Antibody substitutions against a Bacillales neutral protease

A tyrosine ends the target chain, and its aromatic ring lies in the site considered here, beside a helical surface rich in charged and polar side chains. The target is a neutral protease from Bacillales, possibly just one domain of it, and the binder is an antibody Fv. Every structure and every change in binding below is a computational prediction, and none is an experimental observation.

Target sequence: MTDFSSDLVYQYESGALNEAISDIFGTLAEFHDNNDPDFEIGEDIYTPNTAGDALRSMSDPTKYGDPDHYSVRYTGTSDNGGVHINSGIINKAAYLLSEGGTHYGVSVPGVGTDKMGAIFYRANTVYFTSSTNFSQARAGLVQAAKDLYGSASAEVNAVNKAFDAVGVY

Starting design: VH: DVQLQESGPSLVKPSQTLSLTCSVTGDSIDNNLWSWIRKFPGNRLEYMGYVLGERGTDYNPSLKSRISITRDTSKNQYYLDLNSVTTEDTATYYCANRMLDYWGQGTLVTVSA VL: DIVLTQSPATLSVTPGNSVSLSCRASQSVNDQLHWYQQKSHESPRLLIKYADDLESGIPSRFSGSGSGTDFTLSINSVETEDFGMYFCQQRTNFLATFGGGTKLEIK

This is the structural model for those sequences.
């Protein structure tokens, strides 16, 4: 009965996207409140007085064993197909979009936390669905940047560079 | 800036392994993802695959049983090995980064008895 | 595999005239379609990225358009240095594929 309704499910990437969205907006809330903001996830929950004990890092997902590129994504079944693992790929792209940097030879001009947040917010509310995969997420984020800043904008270029850097096409 | 130079034999016999080297200058090989592309007579381009550090490779499925792409950070080089070649592997071989915005000059490899 | 079909295979043009080159993908590649030029005895050169974004250093007579499956490279007022091969390229799903190319030649 249930097999009949699930023949086109790609929930592993859509789950990881949802986790990245939570990490991104949680991080943006820390920046907005100016409450010791960083790109580390779960630090306050585990041991708030001990640096480097977070659950995840957006700036360097590999710090906690998470992938920072699509080609080394987790493909197993643990963690609902790696939703807290493969979220690192999207988190890294969001970090690069906000802060800039060079990752695997791709230079990303940073647009700052406000613009990164605006792009992700629009994509999440206008273009993402419950089944959006990483490639579709990139397309939605590019379109969100076009909507907000124009098709030839530096922000669209930055989104494309950020997702190139993490190997999500 | 970043420069790529292919080196290796220009003639390889059928059934042997084609081995090429790409020397990278102007940046550390650790700072990019590196690929091999080939162009056949008749101008068809084929992406062969790339290497991501020590742990990641992605190969064209048509070559997966015969191809190996590796790197050596101490020499700032990366390599193509293509096993069991035939005359149909005659092509100009290019090294390039994954994003295909840096290319070597290319090296013609002929597979002939 | 995503197959890219370029047309025409050969395009003869008198310098000063404008041309358009077509690339059609077997399935949607969104805006992940890139254009390369290759002259005799040279390496490919990136012209247009993400369907319509002109690469730095490329003359403004080059432009790209399209999305999804149908893409066009336009050259306004072709110059003698523009003759050569033109390839479209996509890299959705980490593996890049190339079109068969269009040869631009002097009429």

Numbering runs sequentially along each chain. Binder residues carry the label VH or VL, and unlabelled residues belong to the target. At the outset, VH lies against the loops bearing His69 and Tyr104, while VL meets the helix bearing Asp164. Both reach the terminal Tyr169. The starting design serves as the current lead until a variant surpasses it.

Q: What happens with VL R91K+F94L, both in CDR-L3?

A: The variant is predicted to bind worse. In the current lead, VL Arg91 rests against Tyr169 and VL Phe94 only grazes it. The variant cannot be placed reliably, so its contacts are unknown. Lysine keeps the charge but lacks the flat guanidinium group that suits an aromatic neighbour. That may matter, although the two substitutions cannot be separated.

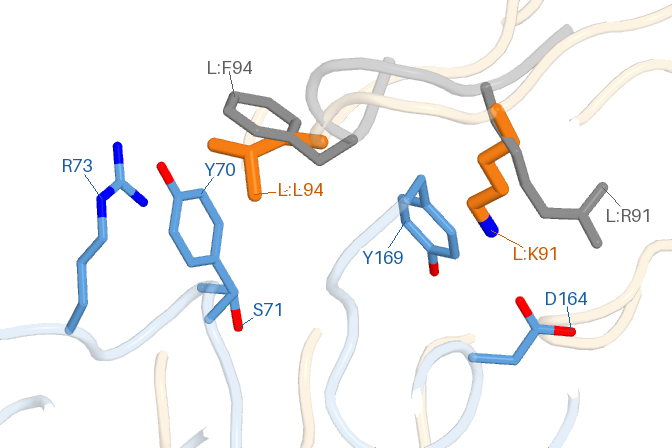
VL R91K+F94L is laid onto the earlier pose near Arg73, Asp164 and Tyr169, with old side chains gray, new ones orange and target residues blue. These views use one predicted model apiece and draw its polar contacts as dashes; the text follows the consensus of the predictions, so the two can differ.

Q: And VL R91A on its own?

A: This too scores below the current lead. Alanine is too short to replace the arginine's contact with Tyr169, and no dependable pose emerges. Since nothing else changes, the arginine side chain itself appears to be useful.

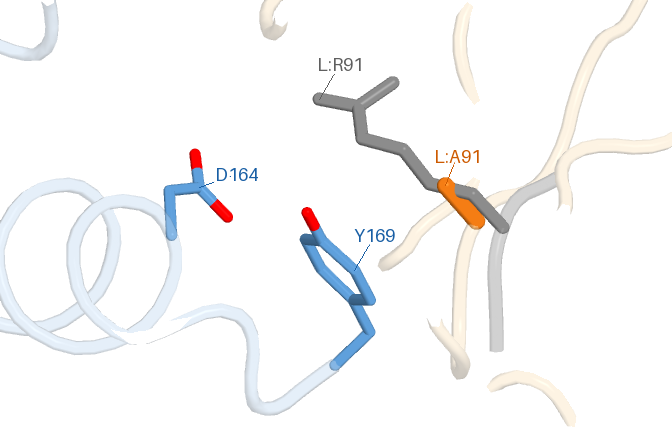
VL R91A is laid onto the earlier pose beside Asp164 and Tyr169.

Q: How does VH M99K, in CDR-H3, fare?

A: It is a poorer predicted binder. VH Met99 lies against Val106 and Asp164, whereas the lysine variant has no trustworthy pose. Pairing lysine with an aspartate looks attractive, but burying a charge beside a valine may cost more than the pairing returns.

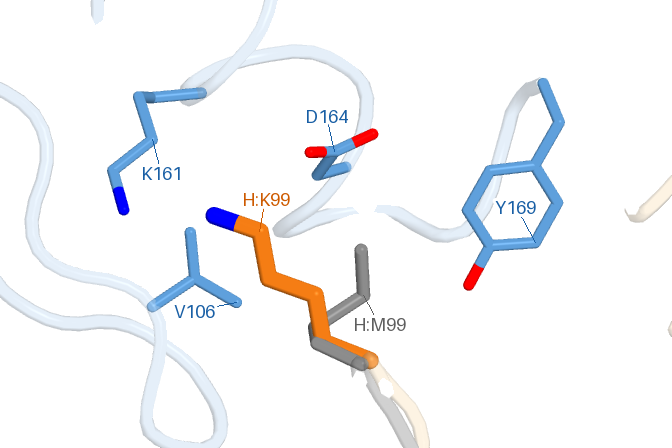
VH M99K is overlaid on the earlier pose with Val106, Lys161, Asp164 and Tyr169.

Q: What does VL Q32Y do in CDR-L1?

A: The predicted effect is negative. VL Gln32 lightly brushes Arg138, Asn160, Asp164 and Tyr169, and with tyrosine the placement becomes uncertain. A rigid ring may fit this largely polar corner less well than a flexible amide.

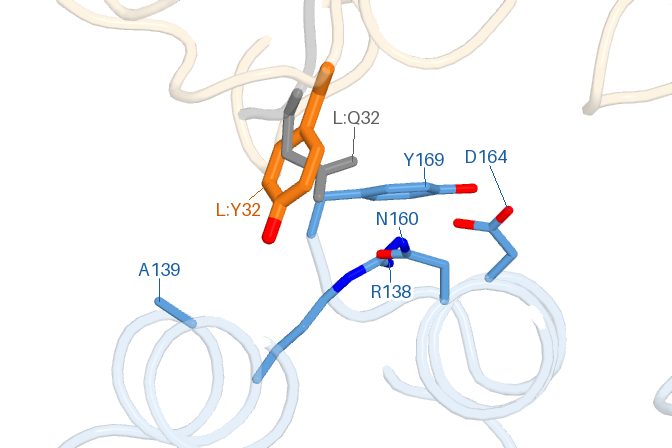
VL Q32Y is shown among Arg138, Asn160, Asp164 and Tyr169.

Q: What follows from VH T57K in CDR-H2 together with VL F94G?

A: The variant scores far above the current lead and replaces it. Neither threonine nor lysine at VH 57 holds a steady contact, and glycine at VL 94 gives up the faint touch on Tyr169. These contacts do not explain the gain. Glycine might let CDR-L3 settle differently, but neither substitution can be credited alone.

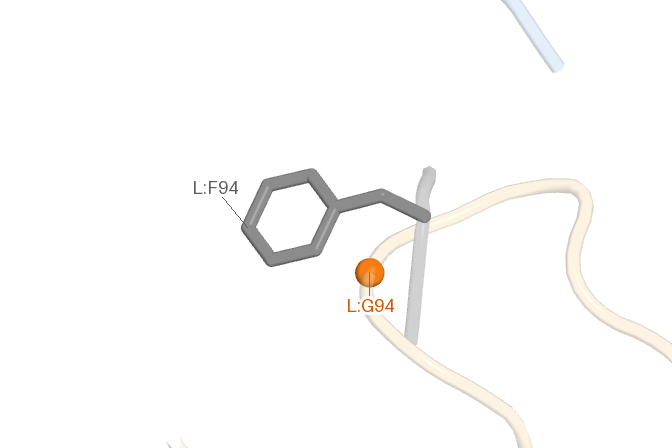
VL F94G is shown with the old binder laid onto the new pose and no target residue near enough to draw.

Q: With those substitutions in place, how does VL Q32L compare?

A: It is predicted to bind much worse. In the current lead, VL Gln32 hydrogen-bonds to Arg138. Leucine is similar in size but cannot make that bond, and the variant has no reliable pose. Taken with the tyrosine result, this suggests a preference for a flexible, polar side chain.

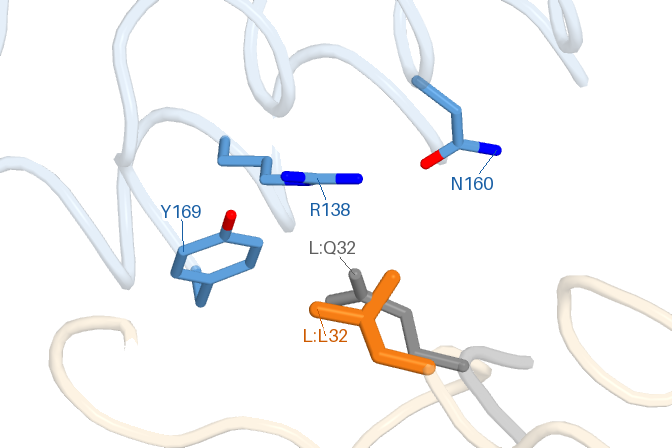
VL Q32L appears with Arg138, Asn160 and Tyr169.

Q: What about VH N32Y+R98V, spanning CDR-H1 and CDR-H3?

A: The score is essentially level, and the current lead stays. VH Asn32 lies against Tyr104, while the new tyrosine lies against Gly105. VH Arg98 both packs against Tyr169 and hydrogen-bonds to it; valine does neither, and VH Met99 loses its contact with Tyr169 too. Meanwhile, VL Gln32 gains a hydrogen bond to the backbone of Tyr169, VL Arg91 also bonds to that residue, and VL Lys49 comes near the like-charged Lys161. The gains and losses may roughly cancel.

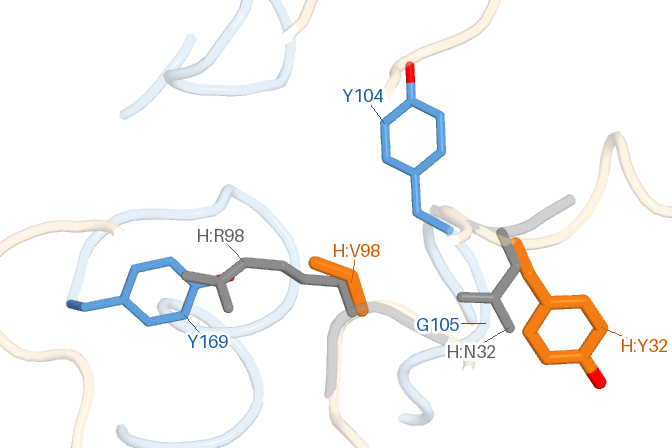
VH N32Y+R98V is shown with Tyr104, Gly105 and Tyr169.

Q: What is the effect of VL Y50S in CDR-L2?

A: The variant is far inferior by the score. VL Tyr50 rests on Asn160 and Asp164 and hydrogen-bonds to the latter. With serine, no convincing pose is found. Serine keeps a hydroxyl, but probably lacks the reach to deliver it and the surface to cover the helix.

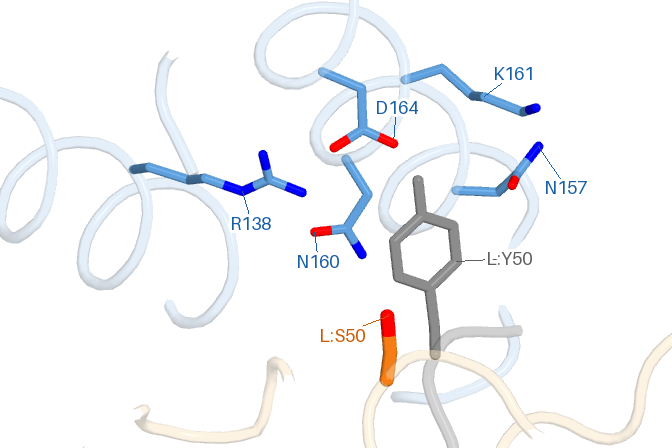
VL Y50S is shown near Asn157, Asn160, Lys161 and Asp164.

Q: How does VL Y50F+R91E turn out?

A: It scores below the current lead. The antibody adopts a different pose, giving up the contacts of VL Tyr50 with Asn160 and Asp164 and of VL Arg91 with Tyr169. VL Phe50 instead meets Arg122, Asp147 and Leu148, while VL Glu91 forms a salt bridge with Arg122 and rests on Val126. Losing the hydroxyl and bringing an acid toward Asp164 could each disfavor the original site.

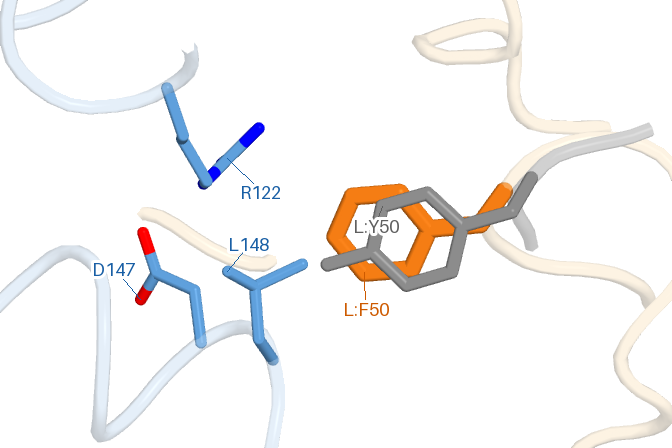
VL Y50F is shown with Arg122, Asp147 and Leu148, the old binder laid onto the new pose.

Q: What does VH M99Q bring?

A: The predicted effect is positive, and this variant becomes the current lead. VH Met99 touches Val106, Asp164 and Tyr169. Glutamine keeps the first two contacts and adds a hydrogen bond to Asp164. Nearby, VL Arg91 gains a salt bridge with Asp164, and VL Gln32 trades its bond to Arg138 for one to the backbone of Tyr169. A neutral amide plausibly satisfies the aspartate without the cost of burying lysine's charge.

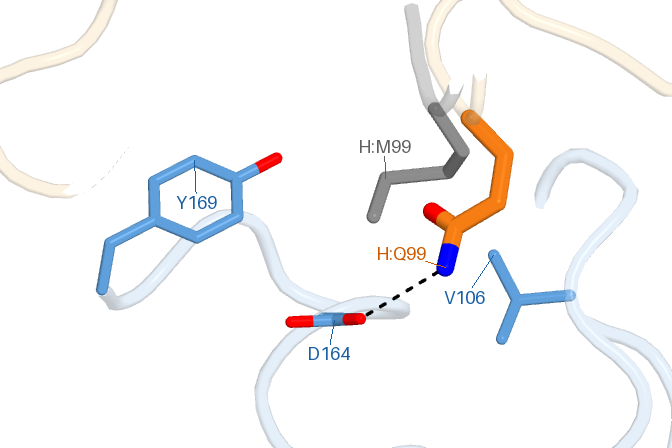
VH M99Q is shown with Val106, Asp164 and Tyr169.

Q: How does VH G53N, in CDR-H2, compare?

A: It is a better predicted binder and is carried forward. The glycine has no steady contact, and the asparagine just reaches Val72. VH Arg55 also gains a hydrogen bond to the backbone of Val72. With so little direct contact, the benefit may come through the shape of the loop.

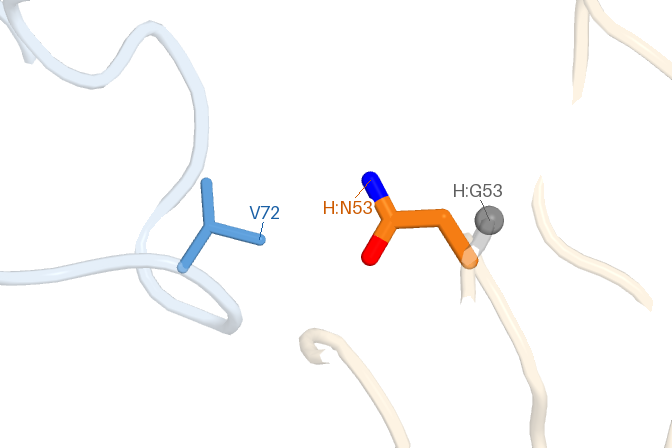
VH G53N appears beside Val72.

Q: What comes of VH L33V+Y50S, in CDR-H1 and CDR-H2?

A: Superior by the score, this variant takes over as the current lead. Valine at VH 33 keeps leucine's contacts with His69 and Tyr104, while serine at VH 50 gives up tyrosine's contact with Ser71. Across the interface, VL Asn93 gains a hydrogen bond to Ser135 and a backbone-to-backbone bond with Tyr169. On the debit side, VH Arg55 loses its bond to Val72 and VL Lys49 approaches Lys161. Less bulk on VH may let VL sit more closely, though the share of each substitution is unknown.

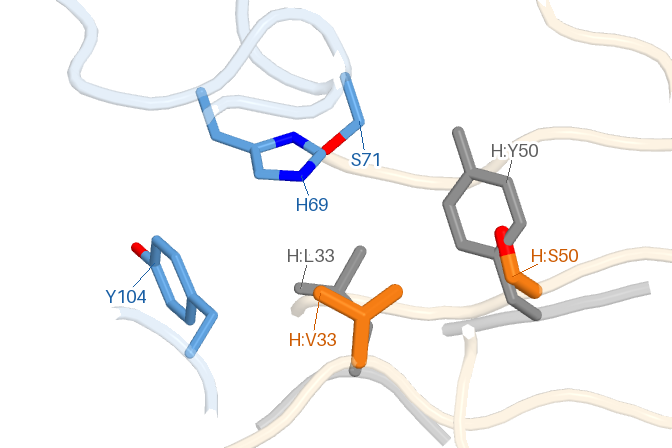
VH L33V+Y50S is shown with His69, Ser71 and Tyr104.

Q: What happens with VH R55M+G56Y, neighbours in CDR-H2?

A: The predicted effect is strongly negative. Both original residues skim Ser71 and Val72. The methionine holds no steady contact, and the tyrosine only grazes Ser71. The pose also shifts: VH Asn31 loses its backbone bond with Gly105, VH Leu52 leaves Tyr104, and VH Arg98 leaves Tyr169. Replacing glycine may distort the loop, but the loss of arginine could also contribute.

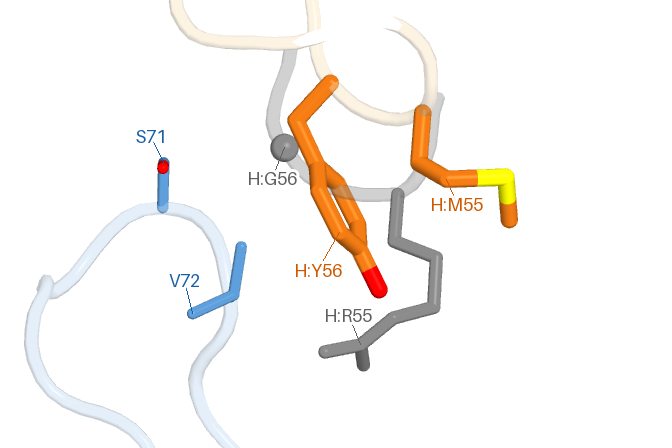
VH R55M+G56Y is shown beside Ser71 and Val72.

Q: And VH D30G, in CDR-H1?

A: Predicted binding is about unchanged, so the current lead is kept. Aspartate and glycine alike make only glancing contact with Tyr104, which suggests that this side chain contributes little.

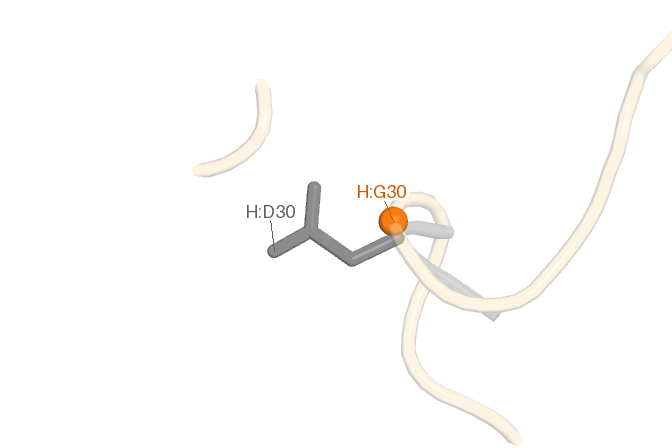
VH D30G is shown with no target residue close enough to draw.

Q: What is the result of VH G56A combined with VL R91E?

A: The variant scores far below the current lead. VH Gly56 skims Ser71 and Val72, and VL Arg91 pairs with Asp164 while resting on Tyr169. The variant yields no reliable pose. Glutamate would probably turn that salt bridge into repulsion, consistent with every replacement of this arginine faring worse, although the alanine may share the blame.

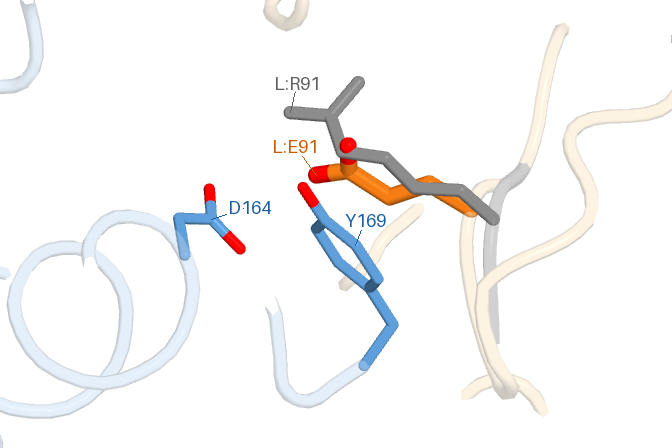
VL R91E is laid onto the earlier pose beside Asp164 and Tyr169.

The best design overall carries VH L33V+Y50S+G53N+T57K+M99Q and VL F94G. It is predicted to bind far better than the starting design, and its interface is modelled with confidence.

Final design: VH: DVQLQESGPSLVKPSQTLSLTCSVTGDSIDNNVWSWIRKFPGNRLEYMGSVLNERGKDYNPSLKSRISITRDTSKNQYYLDLNSVTTEDTATYYCANRQLDYWGQGTLVTVSA VL: DIVLTQSPATLSVTPGNSVSLSCRASQSVNDQLHWYQQKSHESPRLLIKYADDLESGIPSRFSGSGSGTDFTLSINSVETEDFGMYFCQQRTNGLATFGGGTKLEIK

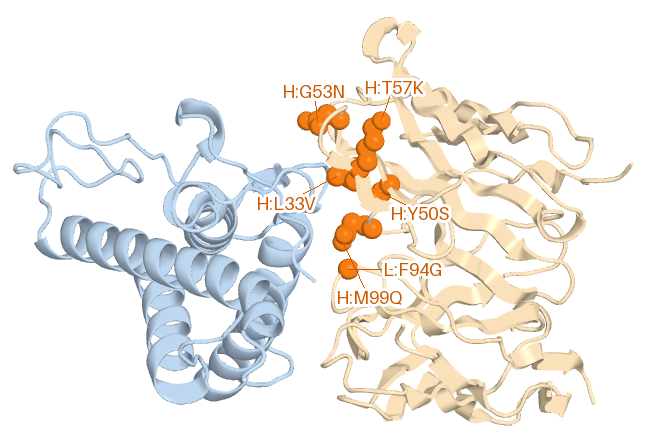
The whole final complex is shown with the target pale blue, the binder pale orange and side chains that differ from the start as orange spheres.

What this target wants, as far as the predictions go, is a close polar fit around Asp164 and Tyr169. They favor tyrosine at VL 50 and neutral glutamine at VH 99 to hydrogen-bond to Asp164, with arginine at VL 91 to pair with it and rest on Tyr169. Glutamine at VL 32 and asparagine at VL 93 bond to the backbone of Tyr169. VH Arg98 also lies against that residue, although a variant without it scores about the same.

On the loop side, the favored design sets the aliphatic VH Val33 and VH Leu52 against His69 and Tyr104, with VH Asn31 bonding to Gly105 through the backbone and VH Asn53 near Val72. On the helical side, VL Asp31 pairs with Lys146. Small residues at VH 50 and VL 94 belong to improved variants, but only alongside other substitutions.

The predictions argue against replacing VL Arg91, especially with an acid, shrinking VL Tyr50, putting leucine or tyrosine at VL 32, or placing lysine at VH 99. VH Gly56 is also safer left alone, though it is never changed in isolation.